# Mutating a nanobody against a DUF5659 domain

The target is a DUF5659 domain-containing protein from Bacteria candidate phyla: MTITMKQQELNTDYYLTSDLAIATALSLWQPIEEINKSNPRKAVFVFKKNKQLNELVEAYFRNELTVSPQTYFNQLRTIKSRLYSEDQT

The starting binder is a 118-residue nanobody: EVQLQASGGGLVQPGGSLRLSCAASGIDIGDYIMSWYRQAPGKQREVVATILFSGSTKYQDSVEGRFTISRDMAKNTVYLQMNSLKPEDTAVYFCNALRYRRGIEEYWGQGTQVTVSS

Co-folded model of the target and the binder:
């Protein structure tokens, strides 16, 4: 049985997204549990769901989430650096 | 067709052990976050253990140190080793596969009953 739906309609304990913008925003409050790069063209970011994460996701899509521009940009650069340099183990 | 076949449940005394198996077909479990959930009568379904894409594992606080999730890629099977079982572990246990591609892709197995009773 296959379910292809919006993530918040599923009863899961993880929030998964390939959207770098929301992943960057969420990561200001909650850790990225894992970045899956099995598809080299499209990383998938894994977050553990909790009340705060759910509220952040809702605020983001309602265009009500606010962040410091410098903080957001710095985090975005950090995450992009991780995406392109994760081969250096 | 994707199927997750959970098995290995049963009746066990407190302090005992069981090993649950979730045999997958139609998917490669290495491409999914695999989890075990449980649901006791009248309670909400809750995640018990998860193995992430990398093989990293996460556990509910109440089972950490007692339960171990693992996977065997060659058999395409996920396991839950349950030790030091308590009556509060009594529930139907379900396996779950989760990934993201063009949206969330999620599959559930049928449950296997675990009963811990003297």
């Amino acid at each position: 049985m296959t379910i292809t739906m919006k993530q918040q309609e599923l009863n899961t304990d993880y929030y998964l997204t390939s959207d770098l913008a929301i992943a960057t925003a969420l990561s200001l409050w909650q850790p990225i549990e894992e970045i899956n790069k099995s598809n080299p063209r499209k990383a998938v970011f894994v977050f553990k769901k909790n009340k705060q994460l759910n509220e952040l996701v809702e605020a983001y899509f309602r265009n009500e989430l606010t962040v410091s521009p410098q903080t957001y940009f710095n985090q975005l650069r950090t995450i992009k650096s991780r995406l392109y340099s994760e081969d250096q183990t | 067709e994707v199927q997750l076949q959970a098995s290995g449940g049963g009746l066990v005394q407190p302090g005992g052990s069981l090993r649950l198996s979730c045999a997958a077909s139609g998917i490669d479990i290495g491409d999914y976050i695999m989890s075990w959930y449980r649901q006791a009568p009248g309670k909400q379904r809750e995640v018990v253990a998860t193995i992430l894409f990398s093989g990293s594992t996460k556990y509910q606080d109440s089972v950490e140190g007692r339960f171990t999730i693992s996977r065997d890629m060659a058999k395409n099977t996920v396991y839950l080793q349950m030790n030091s079982l308590k009556p509060e572990d009594t529930a139907v246990y379900f396996c779950n596969a989760l990934r993201y591609r063009r949206g969330i892709e999620e599959y559930w197995g049928q449950g296997t009953q675990v009963t811990v009773s003297s």

The site centers on target strands bearing Tyr14, Leu16, Thr17, Glu33, Glu34, Asn36, Val44 and Val46. Around them lie loop residues Asn11, Thr12, Asp13, Ser18 and Lys42, and helical Gln8 and Leu10. The nanobody, numbered sequentially along its chain, meets this surface with all three CDR loops and some framework.

All structures here are computed, as is every verdict on whether a mutation helps, hurts or leaves binding alone; nothing is measured. Each mutant is built from and compared with the template, the best design so far.

## I33Y

Binder Ile33, in CDR1, rests against the target's Leu16 and Val46. With tyrosine in its place, predicted affinity decreases sharply.

The model finds no reliable way to dock this mutant. A large ring with a polar tip may not fit where a compact, branched side chain met two hydrophobic partners.

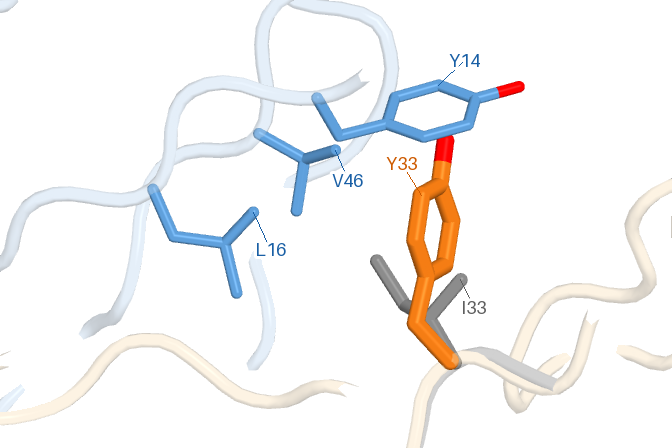
I33Y laid onto the template's pose near Tyr14, Leu16 and Val46, with the old side chain gray, the new one orange and target residues blue. These views use one predicted model apiece and draw its polar contacts as dashes; only those that persist from model to model count as bonds in the text.

## K58R + R102D

Binder Lys58, in CDR2, forms a salt bridge with target Glu33, while Arg102 in CDR3 has no lasting contact. Predicted affinity increases, and this mutant becomes the template.

Arg58 keeps the bridge, Asp102 stays clear of the target, and framework Tyr37 loses a hydrogen bond to target Asp13. Arginine's broad charged group may pair better with the glutamate, or the charge reversal at 102 may help indirectly. The two effects cannot be separated.

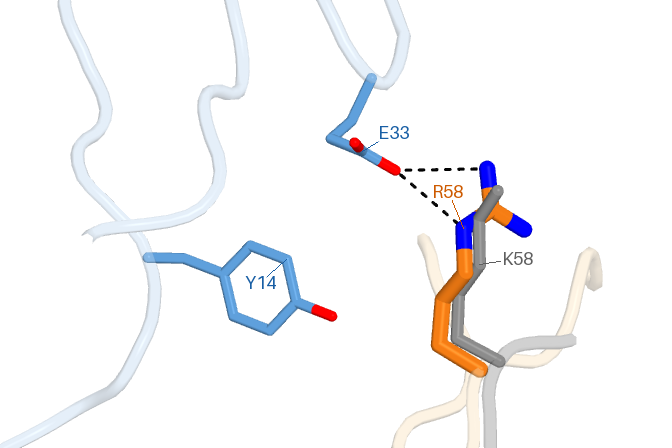
K58R beside target Tyr14 and Glu33.

## F53T

In CDR2, Phe53 lies across target Leu16, Glu34, Asn36 and Val46, and also makes a backbone hydrogen bond to Glu34. The threonine mutant is less likely to bind, by the model.

Thr53 keeps that bond and adds another to Glu34, but the ring's packing is gone and the nanobody shifts. One extra polar contact apparently cannot replace so much covered surface.

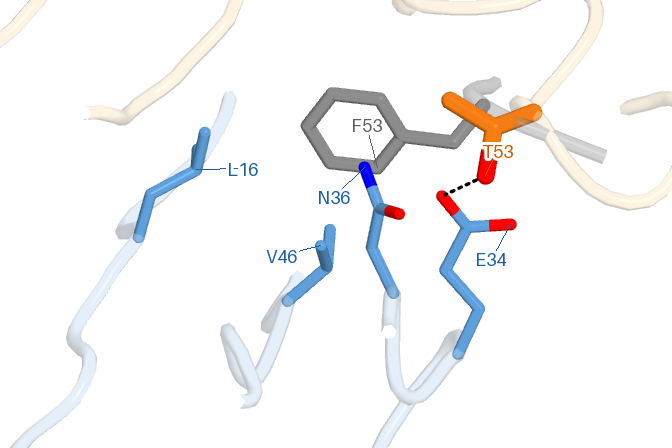
F53T among target Leu16, Glu34, Asn36 and Val46.

## R58S + Y100F

Binder Arg58 pairs with target Glu33, and Tyr100 in CDR3 touches Leu16, Thr17, Ser18 and Val44. Changing both lowers predicted affinity.

Ser58 only grazes target Tyr14 and Lys48, Phe100 loses Thr17, and the pose moves. The missing salt bridge is a plausible cause, though either mutation could contribute.

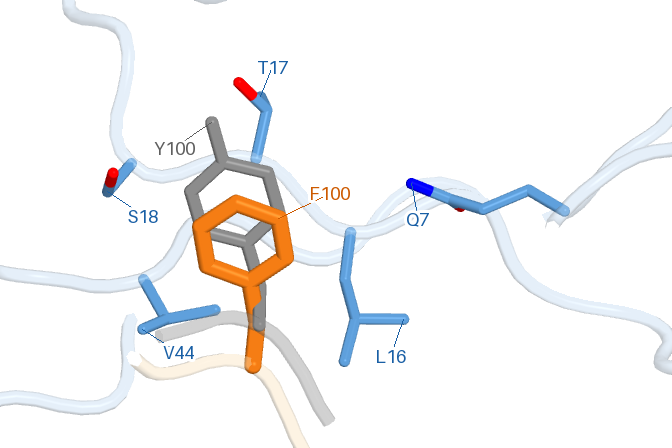
Y100F near target Gln7, Leu16, Thr17, Ser18 and Val44.

## Y100L

This time Tyr100 changes alone, again starting from contacts with target Leu16, Thr17, Ser18 and Val44. The model rates the mutant more likely to bind, so Leu100 joins the template.

Leucine keeps all four partners. Nearby, binder Arg101 gains a backbone hydrogen bond to target Lys42, and Ile104 meets Gln7 and Leu10. Neither ring nor hydroxyl seems necessary, and a smaller hydrophobic side chain may let CDR3 settle more snugly.

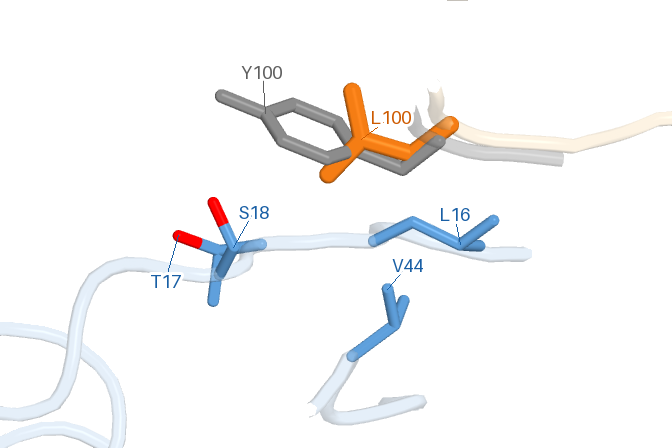
Y100L against target Leu16, Thr17, Ser18 and Val44.

## L98N

Leu98, also in CDR3, sits against target Thr12 and Leu16. Swapping it for asparagine decreases predicted affinity.

Asn98 hardly reaches either residue. Binder Tyr37 gains a hydrogen bond to the backbone of target Asn11, but other contacts lapse, including that of Phe53 with Leu16. Asparagine is close to leucine in size but polar, which probably suits this hydrophobic cluster poorly.

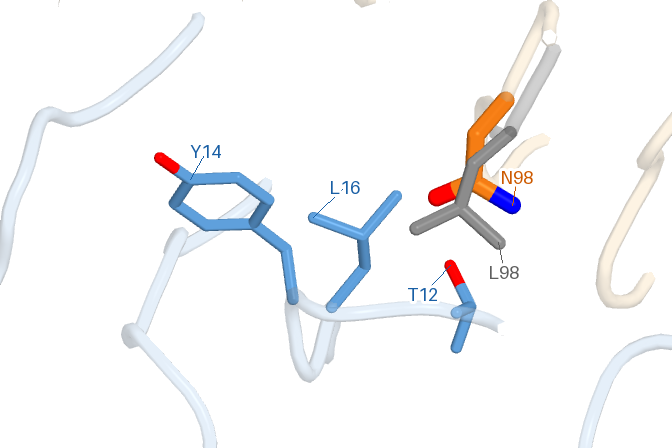
L98N beside target Thr12, Tyr14 and Leu16.

## F53G + R99I

Binder Phe53 covers target Leu16, Glu34, Asn36 and Val46, whereas Arg99 in CDR3 just brushes Leu16. For this pair, predicted affinity falls steeply.

Gly53 retains only its backbone bond to Glu34, and Ile99 makes faint contact with Leu16, Asn36 and Ser38. Losing the ring probably matters, given F53T, but the share owed to R99I is unknown.

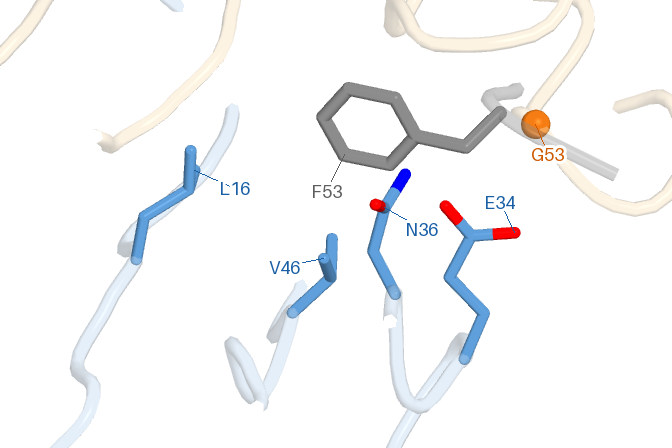
F53G near target Leu16, Glu34, Asn36 and Val46.

## F53A

Here alanine alone replaces the ring that spans target Leu16, Glu34, Asn36 and Val46. Binding becomes less likely in the model.

The backbone bond to Glu34 survives, but the pose shifts. Binder Ile33 and Leu52 pick up target Tyr14 and Glu33 respectively, while Leu100 lets go of Ser18. A methyl group seems too small to fill the vacated space.

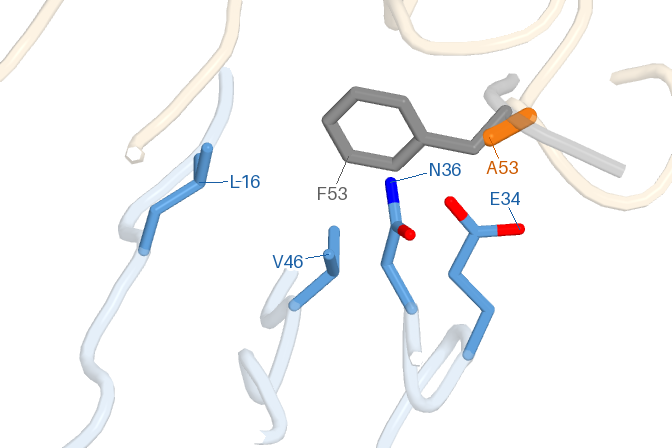
F53A with target Leu16, Glu34, Asn36 and Val46.

## E106N

Late in CDR3, Glu106 leans on target Leu10 and Thr12. Asparagine here increases predicted affinity, and the mutation is carried forward.

Asn106 only skims Gln8, Leu10 and Thr12. Binder Ile104 also loses Leu10 and Trp108 loses Asn11, so the contacts do not explain the gain. One possibility is that removing a negative charge helps near a target stretch containing Glu9 and Asp13.

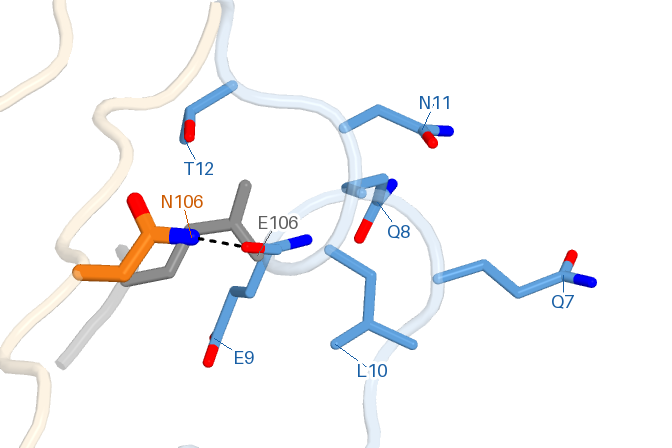
E106N alongside the target segment from Gln7 to Thr12.

## L98R + R101T

Binder Leu98 touches target Thr12 and Leu16, and Arg101 makes a backbone hydrogen bond to Lys42. By the model, the double mutant is far less likely to bind.

Its new contacts look attractive: Arg98 forms a salt bridge with Asp13, and Thr101 touches Tyr15 and hydrogen-bonds to the Leu16 backbone. Yet the pose shifts, the Lys42 bond goes, and binder positions 53, 98 and 100 all stop packing against Leu16. The polar gains seem to come at the expense of the hydrophobic center.

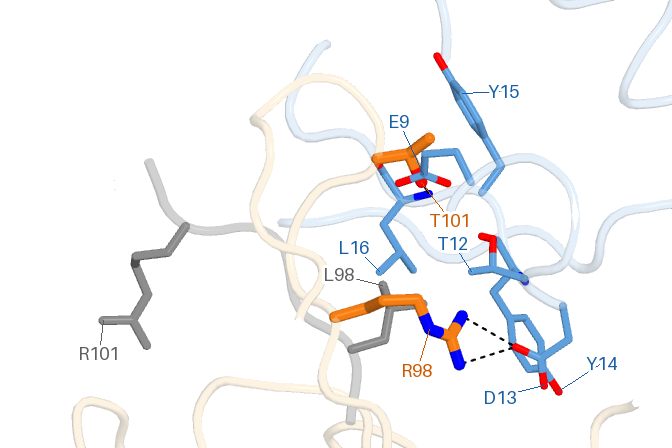
L98R + R101T near target Glu9 and the stretch from Thr12 to Leu16.

## L52F + R58Q

In CDR2, Leu52 contacts target Tyr14 and Glu34, and Arg58 bridges to Glu33. Mutating them together brings a large decrease in predicted affinity.

No dependable pose emerges. Phenylalanine may crowd position 52, and neutral glutamine cannot form a salt bridge, but neither is tested alone.

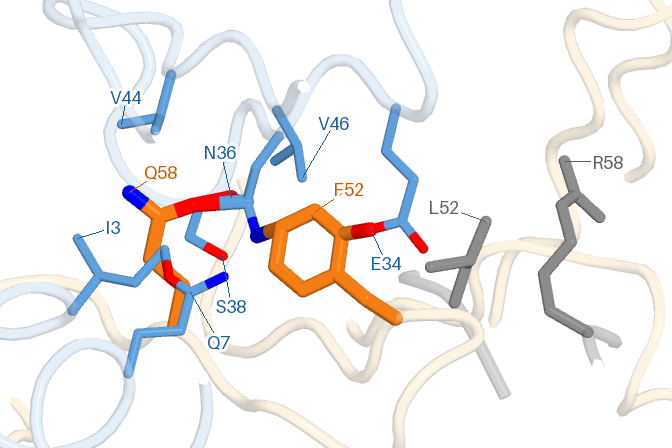
L52F + R58Q, with target residues including Glu34, Asn36, Val44 and Val46.

## N96S

Asn96, at the base of CDR3, makes only slight contact with target Thr12. With serine, predicted affinity is essentially unchanged, and the template keeps Asn96.

Ser96 has no persistent partner. Binder Ile33, Ile104 and Trp108 gain contacts without evident benefit, and position 96 appears peripheral to the interface.

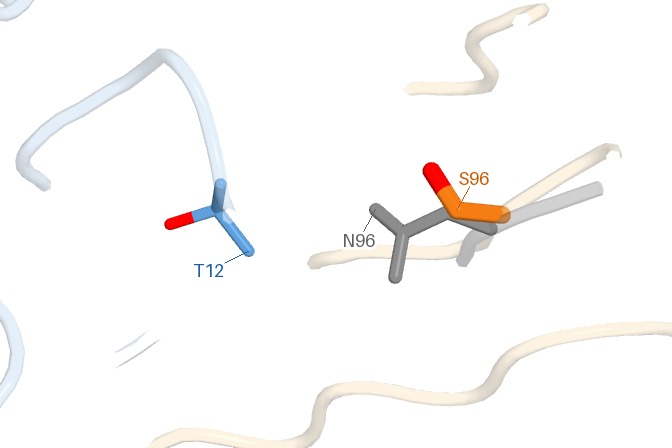
N96S next to target Thr12.

## I33M + L52V

Binder Ile33 meets target Leu16 and Val46, while Leu52 meets Tyr14 and Glu34. Both replacements are hydrophobic too. The mutant is much less likely to bind, according to the model.

Its placement is too uncertain to read contacts from. Methionine is longer and more flexible than isoleucine, and valine is shorter than leucine, so shape may matter at one or both positions.

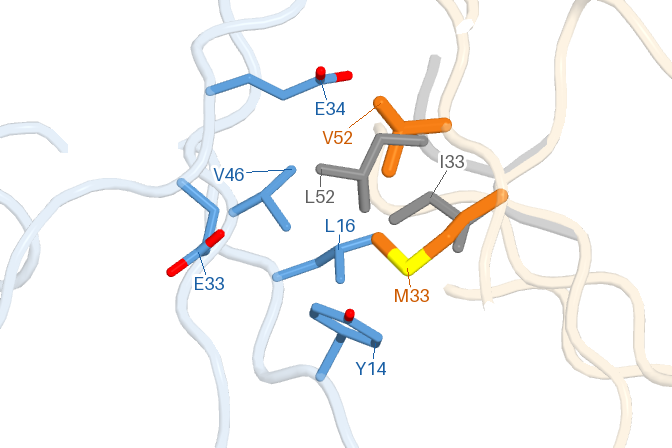
I33M + L52V laid onto the template's pose near target Tyr14, Leu16, Glu33, Glu34 and Val46.

## F53K + G103L

These mutations replace Phe53, with its contacts to target Leu16, Glu34, Asn36 and Val46, and Gly103, a CDR3 residue with no steady partner. Predicted affinity drops a long way.

The model cannot place the nanobody with confidence. Lysine might in principle reach Glu34, but it brings charge to a partly hydrophobic patch. Losing glycine could also restrict how CDR3 bends.

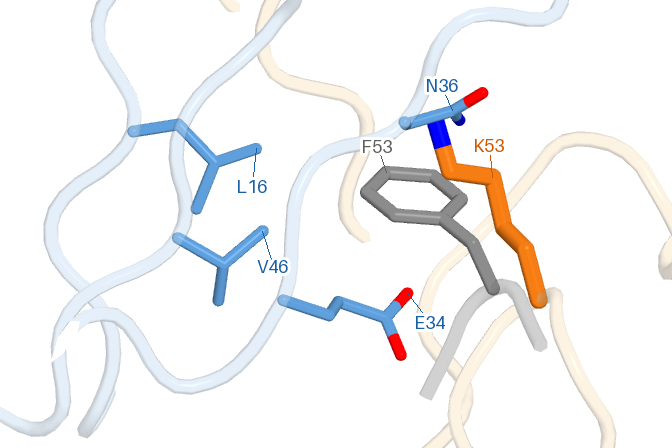
F53K laid onto the template's pose by target Leu16, Glu34, Asn36 and Val46.

## F53G + S54G

Binder Phe53 provides its broad packing, and neighboring Ser54 hydrogen-bonds to target Glu34 through both backbone and side chain. Two glycines leave binding far less likely in the model.

No convincing complex is found. The pair removes the ring and the hydroxyl, and probably loosens the loop that presents its backbone to Glu34.

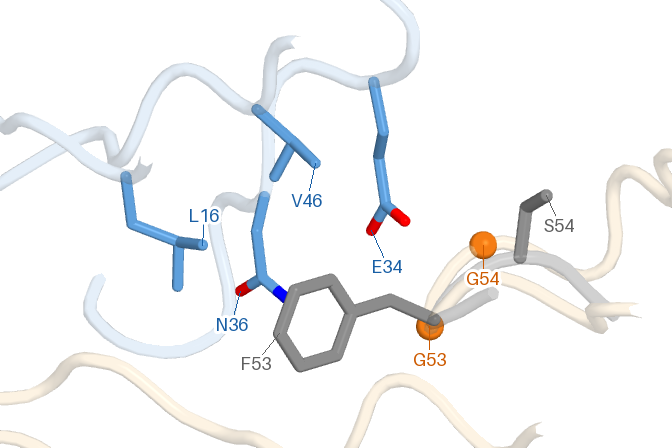
F53G + S54G, with target Leu16, Glu34, Asn36 and Val46.

## I33T + F53Q

Binder Ile33 and Phe53 share target Leu16 and Val46, and the ring also reaches Glu34 and Asn36. With threonine and glutamine, predicted affinity decreases greatly.

This mutant has no trustworthy pose. Two polar side chains plausibly make a poor cover for the same hydrophobic patch, though their separate costs are unknown.

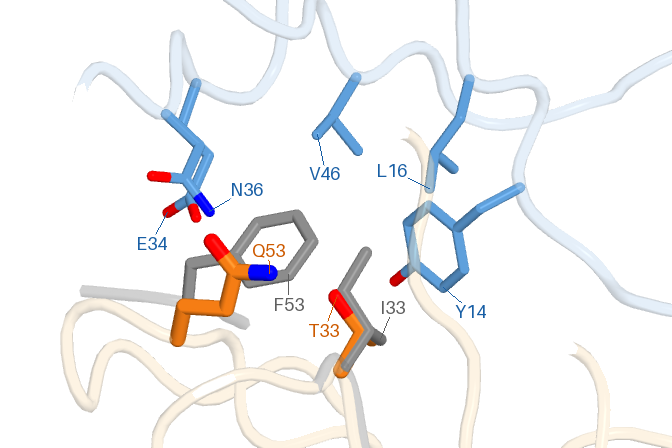
I33T + F53Q laid onto the template's pose near target Tyr14, Leu16, Glu34, Asn36 and Val46.

## What this target wants from a binder

The best design carries K58R + Y100L + R102D + E106N. It is far more likely to bind than the starting nanobody, by the model, and its predicted interface is confident.

Its sequence is: EVQLQASGGGLVQPGGSLRLSCAASGIDIGDYIMSWYRQAPGKQREVVATILFSGSTRYQDSVEGRFTISRDMAKNTVYLQMNSLKPEDTAVYFCNALRLRDGIENYWGQGTQVTVSS

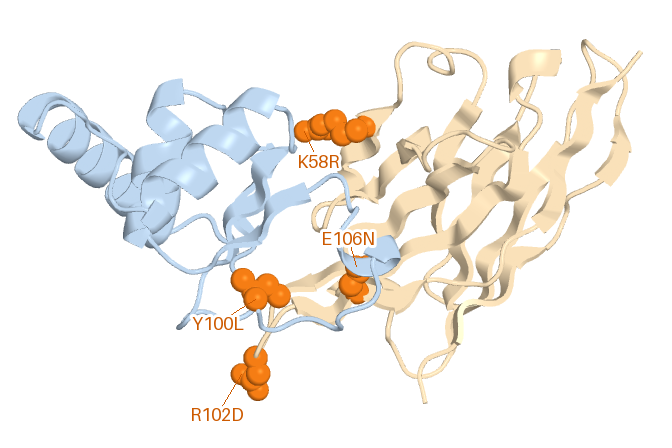
The final complex, with the target pale blue, the binder pale orange and the side chains that differ from the start as orange spheres.

The predictions favor a closely fitted hydrophobic cover over target Leu16, supplied by binder Ile33, Phe53, Leu98 and Leu100. Position 53 does best with its aromatic ring, 33 with isoleucine rather than tyrosine, and 98 and 100 with leucine. Binder Leu52 and Thr50 extend the packing to target Tyr14.

Around that center, the favored design places Arg58 against target Glu33 and hydrogen-bonds to Glu34 through Ser54 and the backbone of 53. Binder Tyr37 and Arg101 add hydrogen bonds to target Asp13 and Lys42. At the edge, neutral asparagine is preferred to glutamate at 106, and 96 tolerates serine.

The predictions argue against shrinking Phe53, putting polar or charged residues in the hydrophobic cluster, or trading its packing for new polar bonds. Replacing Leu52 or removing the charge at 58 also looks risky, although that evidence comes only from double mutants.